Designing a minibinder against Polyphaga lysozyme

Our target is a lysozyme from Polyphaga. The site we are working on combines a stretch of loop near its N-terminus with the face of a neighbouring helix, and our binder is a small protein of 69 residues.

The target sequence: MSCYPIVCFLFFCQVLAQERLQIVNLDAQCFRCLCYAATKCNLTLGCDGGYCGPYKISKIYWKDAGEVILPDDERERAGAYEDCAISYQCAQRVVLNYIAKYGRDCNDDGVTNCDDFTMINFNGGYQCKATLSRNEAGQSWLERYRLCNPETLL

The starting binder: QEKIYNLSNPEDLKEFKEWVRELAKEKGLEVTEFKVDGDRVLVYARYIEDEDGIEALMIFNHLPVKVKQ

This is the structural model for those sequences.
């Protein structure tokens, strides 16, 4: 008998607890990979099909993120959403607010990091756990995300 | 190594903020805000060399806060 149950249990619990404390980062690398997954960070897309800009932000996503606007713009102005979402820096503030609101462990791996944020951006904050591989759009999103391969472990 | 911060304790809060600021600096970031939201701590930061650049976000998922040192 090479291991007492109590000692093995305590050691095993300590290892699991450490993984739950990883710092979750929405940093420049993660931001780059979130837009790469969405559109390959294409800054020339404008608005198409109810989505705008390099992060493929919908109006519902924008509203849920707190209706971020460009400096000196007005929230009630008809083009406020579109102009923010097509602006790289403004769109990133929208994404930051959305992830601050909904950021959680979407893939049930015990940590919340960029892997979860890409799931949130594809699925929405309420049903972020849905498998992206169910359709061609999700498979393509996941493929681009994996190619970008952001650093997610600290 | 693992350290636990009880953010209700002023000394722990000070040490936690100092630790986060050093971590952010290593990544080229300056912390701009600490926010407690339920059981999460949200730490907003911006890149030191880019005043108009993106903000960054670190999320600590549980209270009391456990960190690697």
């Amino acid at each position: 008998m090479s291991c007492y149950p109590i000692v093995c249990f305590l050691f095993f619990c300590q290892v699991l607890a450490q993984e739950r404390l990883q710092i979750v980062n929405l940093d420049a690398q993660c931001f780059r990979c979130l837009c790469y997954a969405a559109t390959k960070c294409n800054l020339t897309l404008g608005c198409d099909g109810g989505y705008c800009g390099p992060y493929k932000i919908s109006k519902i996503y924008w509203k849920d993120a707190g209706e971020v606007i460009l400096p000196d713009d007005e929230r009630e102005r008809a083009g406020a959403y579109e102009d923010c979402a097509i602006s790289y820096q403004c769109a990133q503030r929208v994404v930051l607010n959305y992830i601050a609101k909904y950021g959680r462990d979407c893939n049930d791996d015990g940590v919340t990091n960029c892997d979860d944020f890409t799931m949130i951006n594809f699925n929405g904050g309420y049903q972020c756990k849905a498998t992206l591989s169910r359709n061609e759009a999700g498979q393509s999103w996941l493929e681009r995300y994996r190619l970008c391969n952001p650093e997610t472990l600290l | 190594q693992e350290k636990i911060y009880n953010l209700s304790n002023p000394e722990d809060l000070k040490e936690f903020k100092e630790w986060v600021r050093e971590l952010a600096k290593e990544k080229g970031l300056e912390v701009t805000e600490f926010k407690v939201d339920g059981d999460r701590v949200l730490v907003y930061a911006r890149y030191i060399e880019d005043e108009d650049g993106i903000e960054a976000l670190m999320i600590f998922n549980h209270l009391p806060v456990k960190v690697k040192q």

At the outset, the binder lays a strand alongside target L26 and rests side chains on the target helix around L96 and A100. Everything here is computed rather than measured, both the structures and the effect of each change on binding. Each trial makes one or two swaps in the template, meaning the best design so far. Swaps always name binder residues.

We begin with R40L + K66V. Binder R40 hydrogen-bonds to the backbone of target A100 and G103, while K66 has no lasting contact. The binder bearing these swaps is predicted to engage the target far less tightly than the template does. No reliable pose emerges. Leucine cannot make arginine's side-chain hydrogen bonds, a plausible cause, although K66V may contribute.

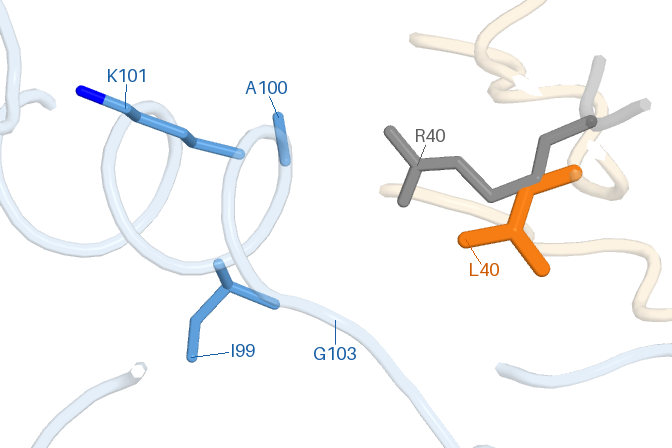
R40L beside target A100 and G103, with the old side chain gray, the new one orange and target residues blue. Only one of the repeated predictions is pictured each time, with dashes for its possible hydrogen bonds; the description keeps to bonds found in a majority of the models.

Next comes R40N + M58E, changing the same arginine along with a methionine that rests on target I23. Predicted affinity, with the template as reference, decreases sharply. The binder finds no convincing placement. Asparagine may be too short to reach the target backbone, and glutamate puts a charge where a greasy contact was.

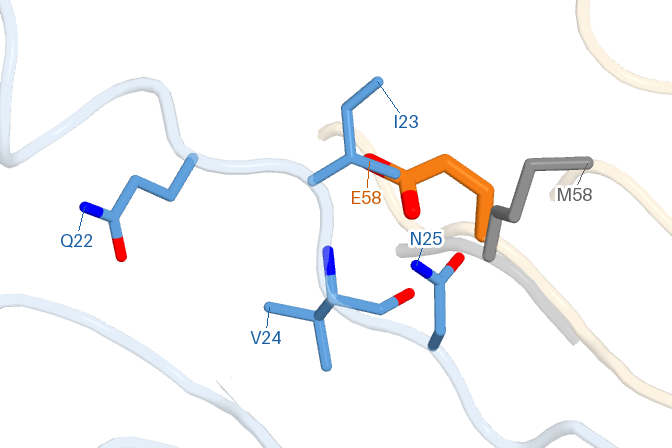
M58E beside target Q22, I23, V24 and N25.

Now take L42F + L57S. Binder L42 touches target A100; L57 pairs its backbone with target L26 and packs against L26, I99 and A100. This variant probably binds much worse, by the prediction, and its position is undetermined. Serine would leave a hydrophobic patch uncovered, while phenylalanine might crowd it.

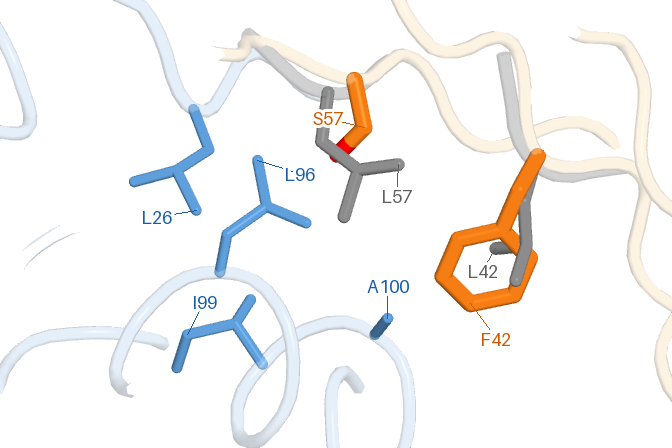
L42F + L57S with target L26, L96, I99 and A100.

In A56G + F60W, the alanine only grazes target L26, D27 and L96, and the phenylalanine has no regular partner. Assuming the binder acquires both, the complex is expected to be less stable. The tryptophan does reach target L21, and binder K27 meets target I23, but the glycine still only skims the surface. Its flexibility may loosen the binding strand.

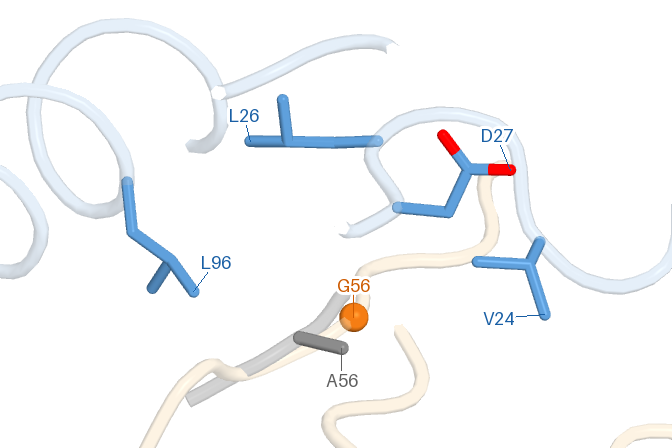
A56G near target V24, L26, D27 and L96.

P64K replaces a proline in the binder's last strand that makes no consistent target contact. Placed in the template, it shifts predicted binding very favorably, and we carry it forward. The lysine merely brushes target Q18, while binder I59 gains packing on target N25. Those contacts hardly explain so large a gain. Proline lacks a backbone NH and restricts the chain, so removing it may matter more than adding lysine.

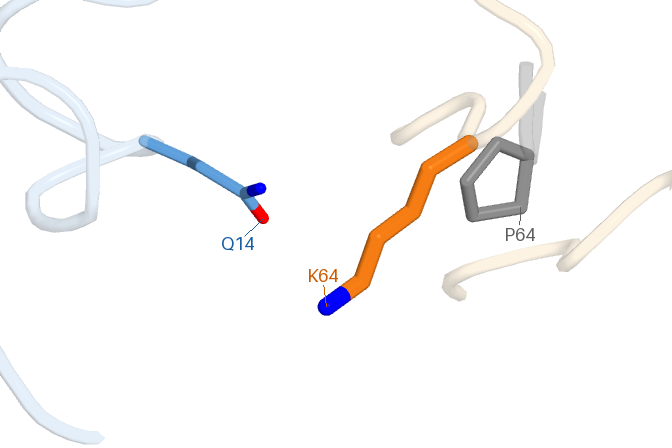
P64K with target Q14.

Consider E55F + L57K. Binder E55 lies against target R93 and L96, forming a salt bridge with the arginine, and L57 covers target L26, I99 and A100. Together, the swaps greatly weaken modelled binding. There is no dependable pose to inspect. Burying lysine's charge among hydrophobic residues is likely costly, though the lost salt bridge could also count.

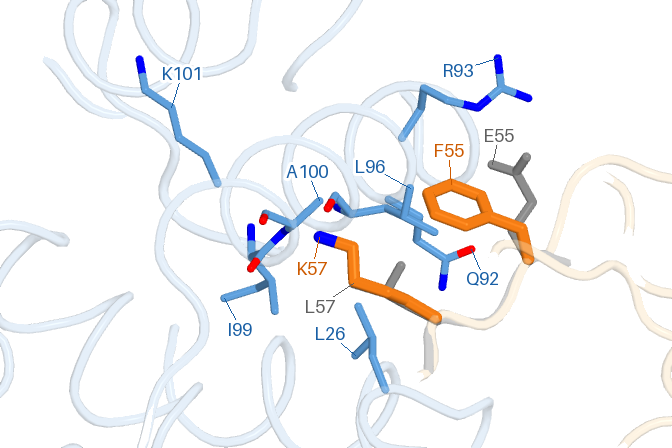
E55F + L57K with target L26, R93, L96, I99 and A100.

L23Y + E55P changes that glutamate again, plus a leucine in the binder's helix that touches target I23. This binder is predicted to engage the target more tightly, and it becomes the template. The tyrosine packs on target Q22 and hydrogen-bonds to its backbone. The proline sits against target F31, Q92 and L96, and binder L57 now reaches L96 too. These gains apparently outweigh losing the salt bridge and a hydrogen bond from binder N61 to target T112, but we cannot divide the credit between the swaps.

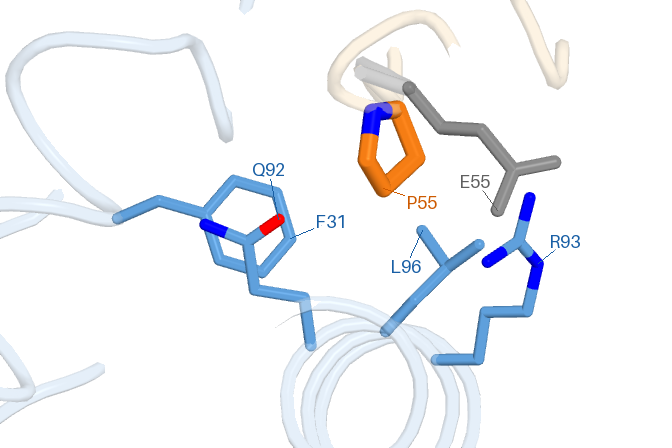
E55P among target F31, Q92, R93 and L96.

We turn to Y44A + A56S. Binder Y44 covers target L96 and A100, while A56 lightly touches target V24, L26, D27 and L96. Computed affinity drops steeply, and no trustworthy arrangement appears. Removing the aromatic ring would expose part of the helix face, and serine's hydroxyl may be awkward in its largely nonpolar surroundings.

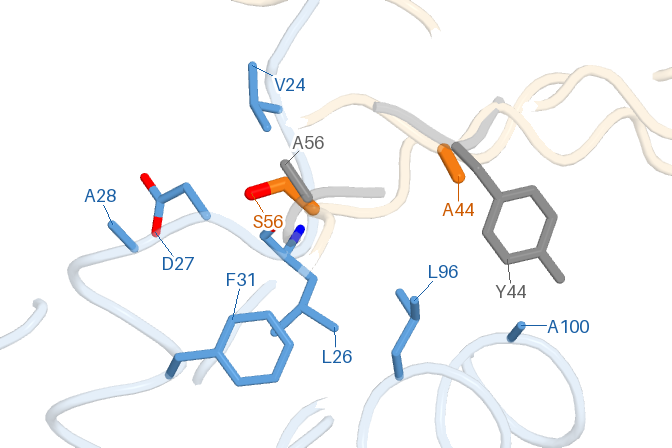
Y44A + A56S with target V24, L26, D27, L96 and A100.

With L57N + N61H, we alter the leucine nestled among target L26, L96, I99 and A100, and a loop asparagine that skims target G103 and T112. The prediction is that this variant binds much worse. Again the pose is unresolved. Serine, lysine and asparagine at binder position 57 have all fared this way, suggesting a need for a hydrophobic side chain, although each came with a second swap.

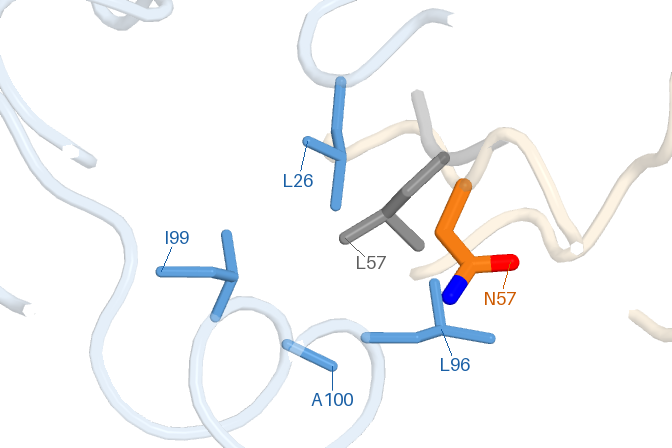
L57N among target L26, L96, I99 and A100.

M58Y + N61S changes the same asparagine and the methionine, which now rests on target V24. With both in place, the modelled complex is less stable. The binder shifts: the tyrosine meets target N25, and the serine touches target R104 and hydrogen-bonds to T112 and the D105 backbone. Despite other gains, binder L29, Y44 and I54 lose their packing on target V24, A100 and A28, respectively. The new contacts seem not to repay that loss.

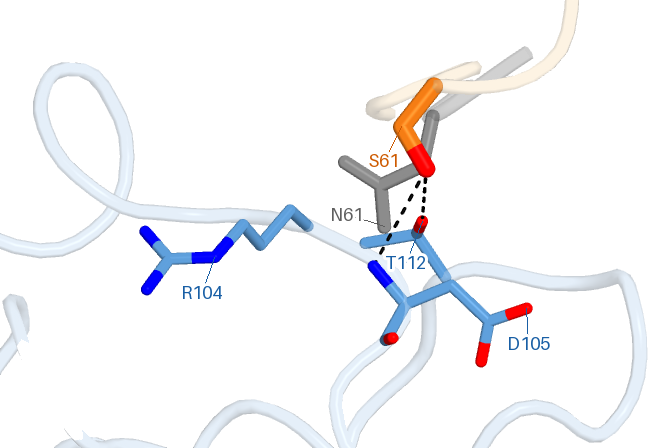
N61S near target R104, D105 and T112.

L42I + Y44W involves two residues facing the target helix, both touching A100 and the tyrosine also L96. Introduced into the template, the pair shifts predicted binding very unfavorably. Isoleucine scarcely reaches A100, and tryptophan keeps A100 but loses L96. Binder R40 and N61 gain hydrogen bonds, evidently not enough. Shape probably matters here as well as hydrophobicity.

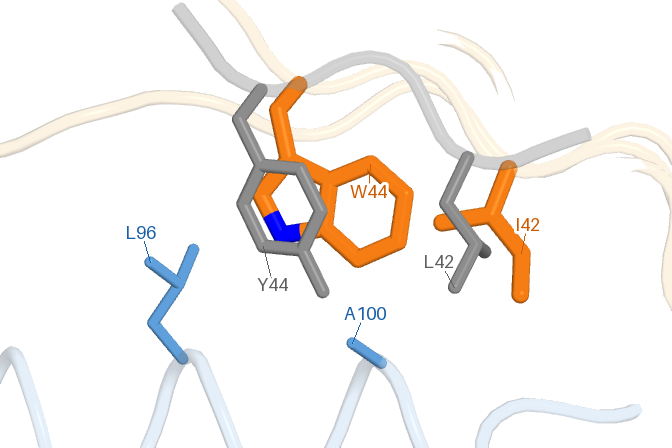
L42I + Y44W facing target L96 and A100.

R40D, on its own, replaces the arginine that hydrogen-bonds to the target A100 backbone. It greatly weakens computed binding. The binder moves, the aspartate just skirts target G103 and R104, and binder L57 loses target L96. Backbone carbonyls at the end of a helix suit a long, positive hydrogen-bond donor, which would also fit the earlier results with leucine and asparagine.

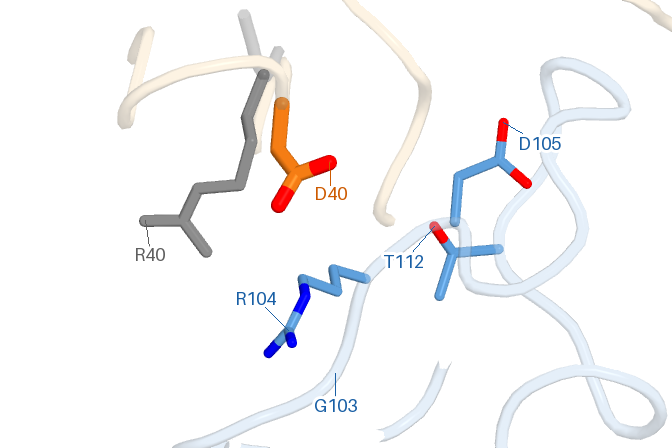
R40D near target G103, R104, D105 and T112.

I54V trims a loop residue that rests on target A28. The resulting binder is expected to engage the target about as tightly as the template does, so we keep isoleucine. Valine preserves the contact, and the backbone of binder K68 gains a hydrogen bond to target Q22. The extra methyl group appears dispensable.

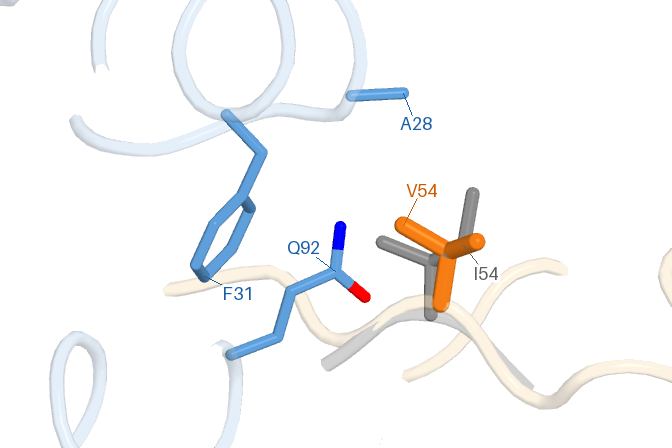
I54V with target A28, F31 and Q92.

Now for W19H + V67A. Binder W19 leans on target Q22, and V67 has no persistent contact. Predicted affinity increases, and both swaps enter the template. The alanine packs on target L21, which the histidine touches lightly. Binder Y23 adds packing on L21 and a hydrogen bond to the target I23 backbone, and binder E2 forms a salt bridge with target R20. Smaller side chains may let the target's N-terminal stretch settle closer, though neither swap is tested alone.

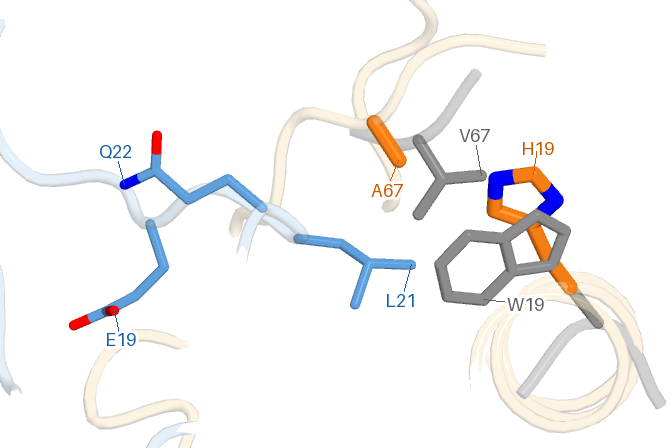
W19H + V67A with target E19, L21 and Q22.

Y23V + A56M changes the lightly touching alanine and the tyrosine, which packs on target L21 and I23 and bonds to the Q22 and I23 backbone. This variant probably binds much worse, according to the modelling. Valine retains only the I23 packing, and methionine presses on target V24 and D27. Some packing appears elsewhere, but binder E2, L29 and Y47 lose interactions. Both the missing tyrosine and the added bulk could be responsible.

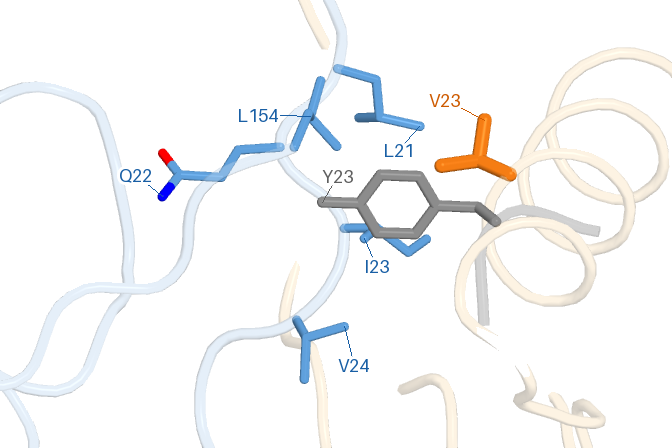
Y23V with target L21, Q22, I23 and V24.

Next is H62Y + K66E. In this template, binder H62 lies against target A17, Q18 and E19. Binder K66 pairs its backbone with target E19 and L21 and rests against R20, despite their like charges. Given these swaps, the complex is predicted to be far less stable. The pose shifts, neither new residue holds a contact, and binder E2 loses its salt bridge. Glutamate might seem a natural partner for R20, but the pair apparently disrupts the fit along this whole stretch.

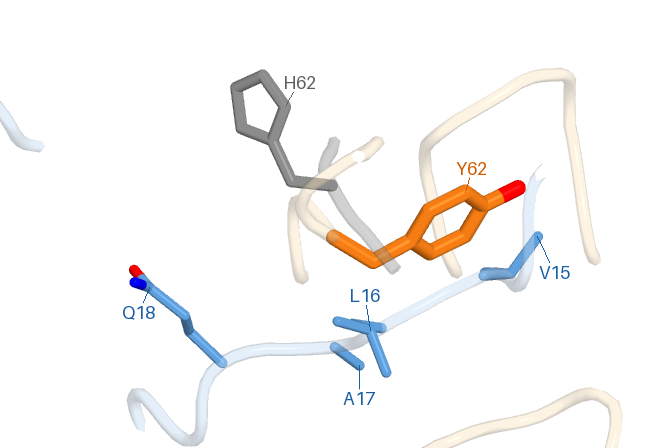
H62Y near target A17 and Q18.

In P55V + I59Q, the proline starts against target F31 and L96. The isoleucine packs on target N25, G103 and F117, with a backbone hydrogen bond to N25. These swaps move computed binding strongly in the unfavorable direction. The binder shifts, valine has no stable contact, glutamine bonds to the target G103 backbone, and binder Y23 loses some of its hold. That polar bond seems a poor exchange for hydrophobic packing at both ends of the strand.

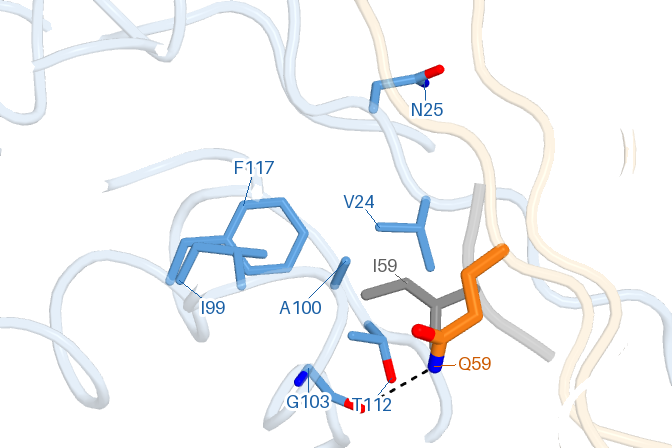
I59Q with target N25, I99, G103 and F117.

K64M replaces a lysine whose backbone now pairs with target E19. It leaves predicted binding essentially as is, and the template keeps lysine. Methionine makes the same backbone pairing, supporting the idea that the earlier gain came from removing proline rather than adding charge.

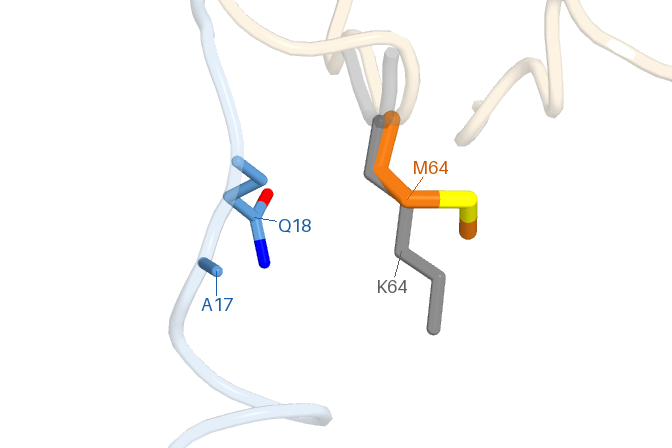
K64M near target A17 and Q18.

The best design overall carries W19H + L23Y + E55P + P64K + V67A. It is predicted to bind far better than the starting binder, with a well-defined modelled interface.

Its sequence: QEKIYNLSNPEDLKEFKEHVREYAKEKGLEVTEFKVDGDRVLVYARYIEDEDGIPALMIFNHLKVKAKQ

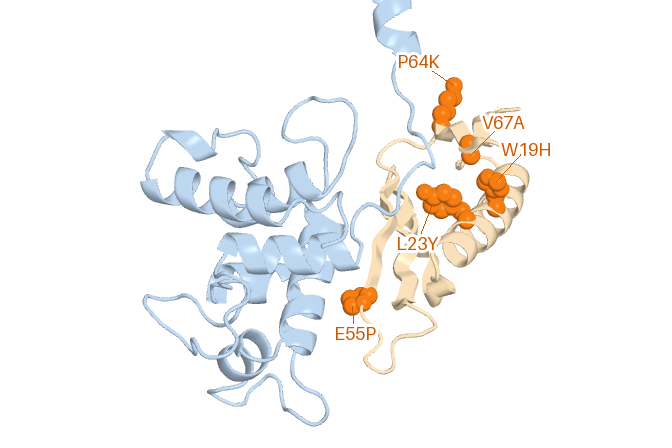
The final complex, with the target pale blue, the binder pale orange and side chains changed from the start as orange spheres.

So what does this target want? The predictions favor backbone pairing in two places: binder L57 and I59 along target N25 and L26, and binder positions 64 and 66 along target E19 and L21. Position 64 takes lysine or methionine, but proline is best avoided there.

They also favor well-fitted hydrophobic cover over target F31, L96, I99, A100 and F117, supplied by binder L42, Y44, P55, L57 and I59, with isoleucine or valine at 54. Binder position 40 calls for a long donor like arginine to reach the target backbone. Near target L21 to I23, the favored combination is binder Y23 with the smaller H19 and A67, while binder H62 and K66 are worth keeping.

The predictions disfavor an acid at binder position 40, polar side chains at 57 and 59, replacing A56, and trading established packing for new hydrogen bonds. Most of these preferences rest on paired swaps, so they are firmer for the combinations than for any one residue.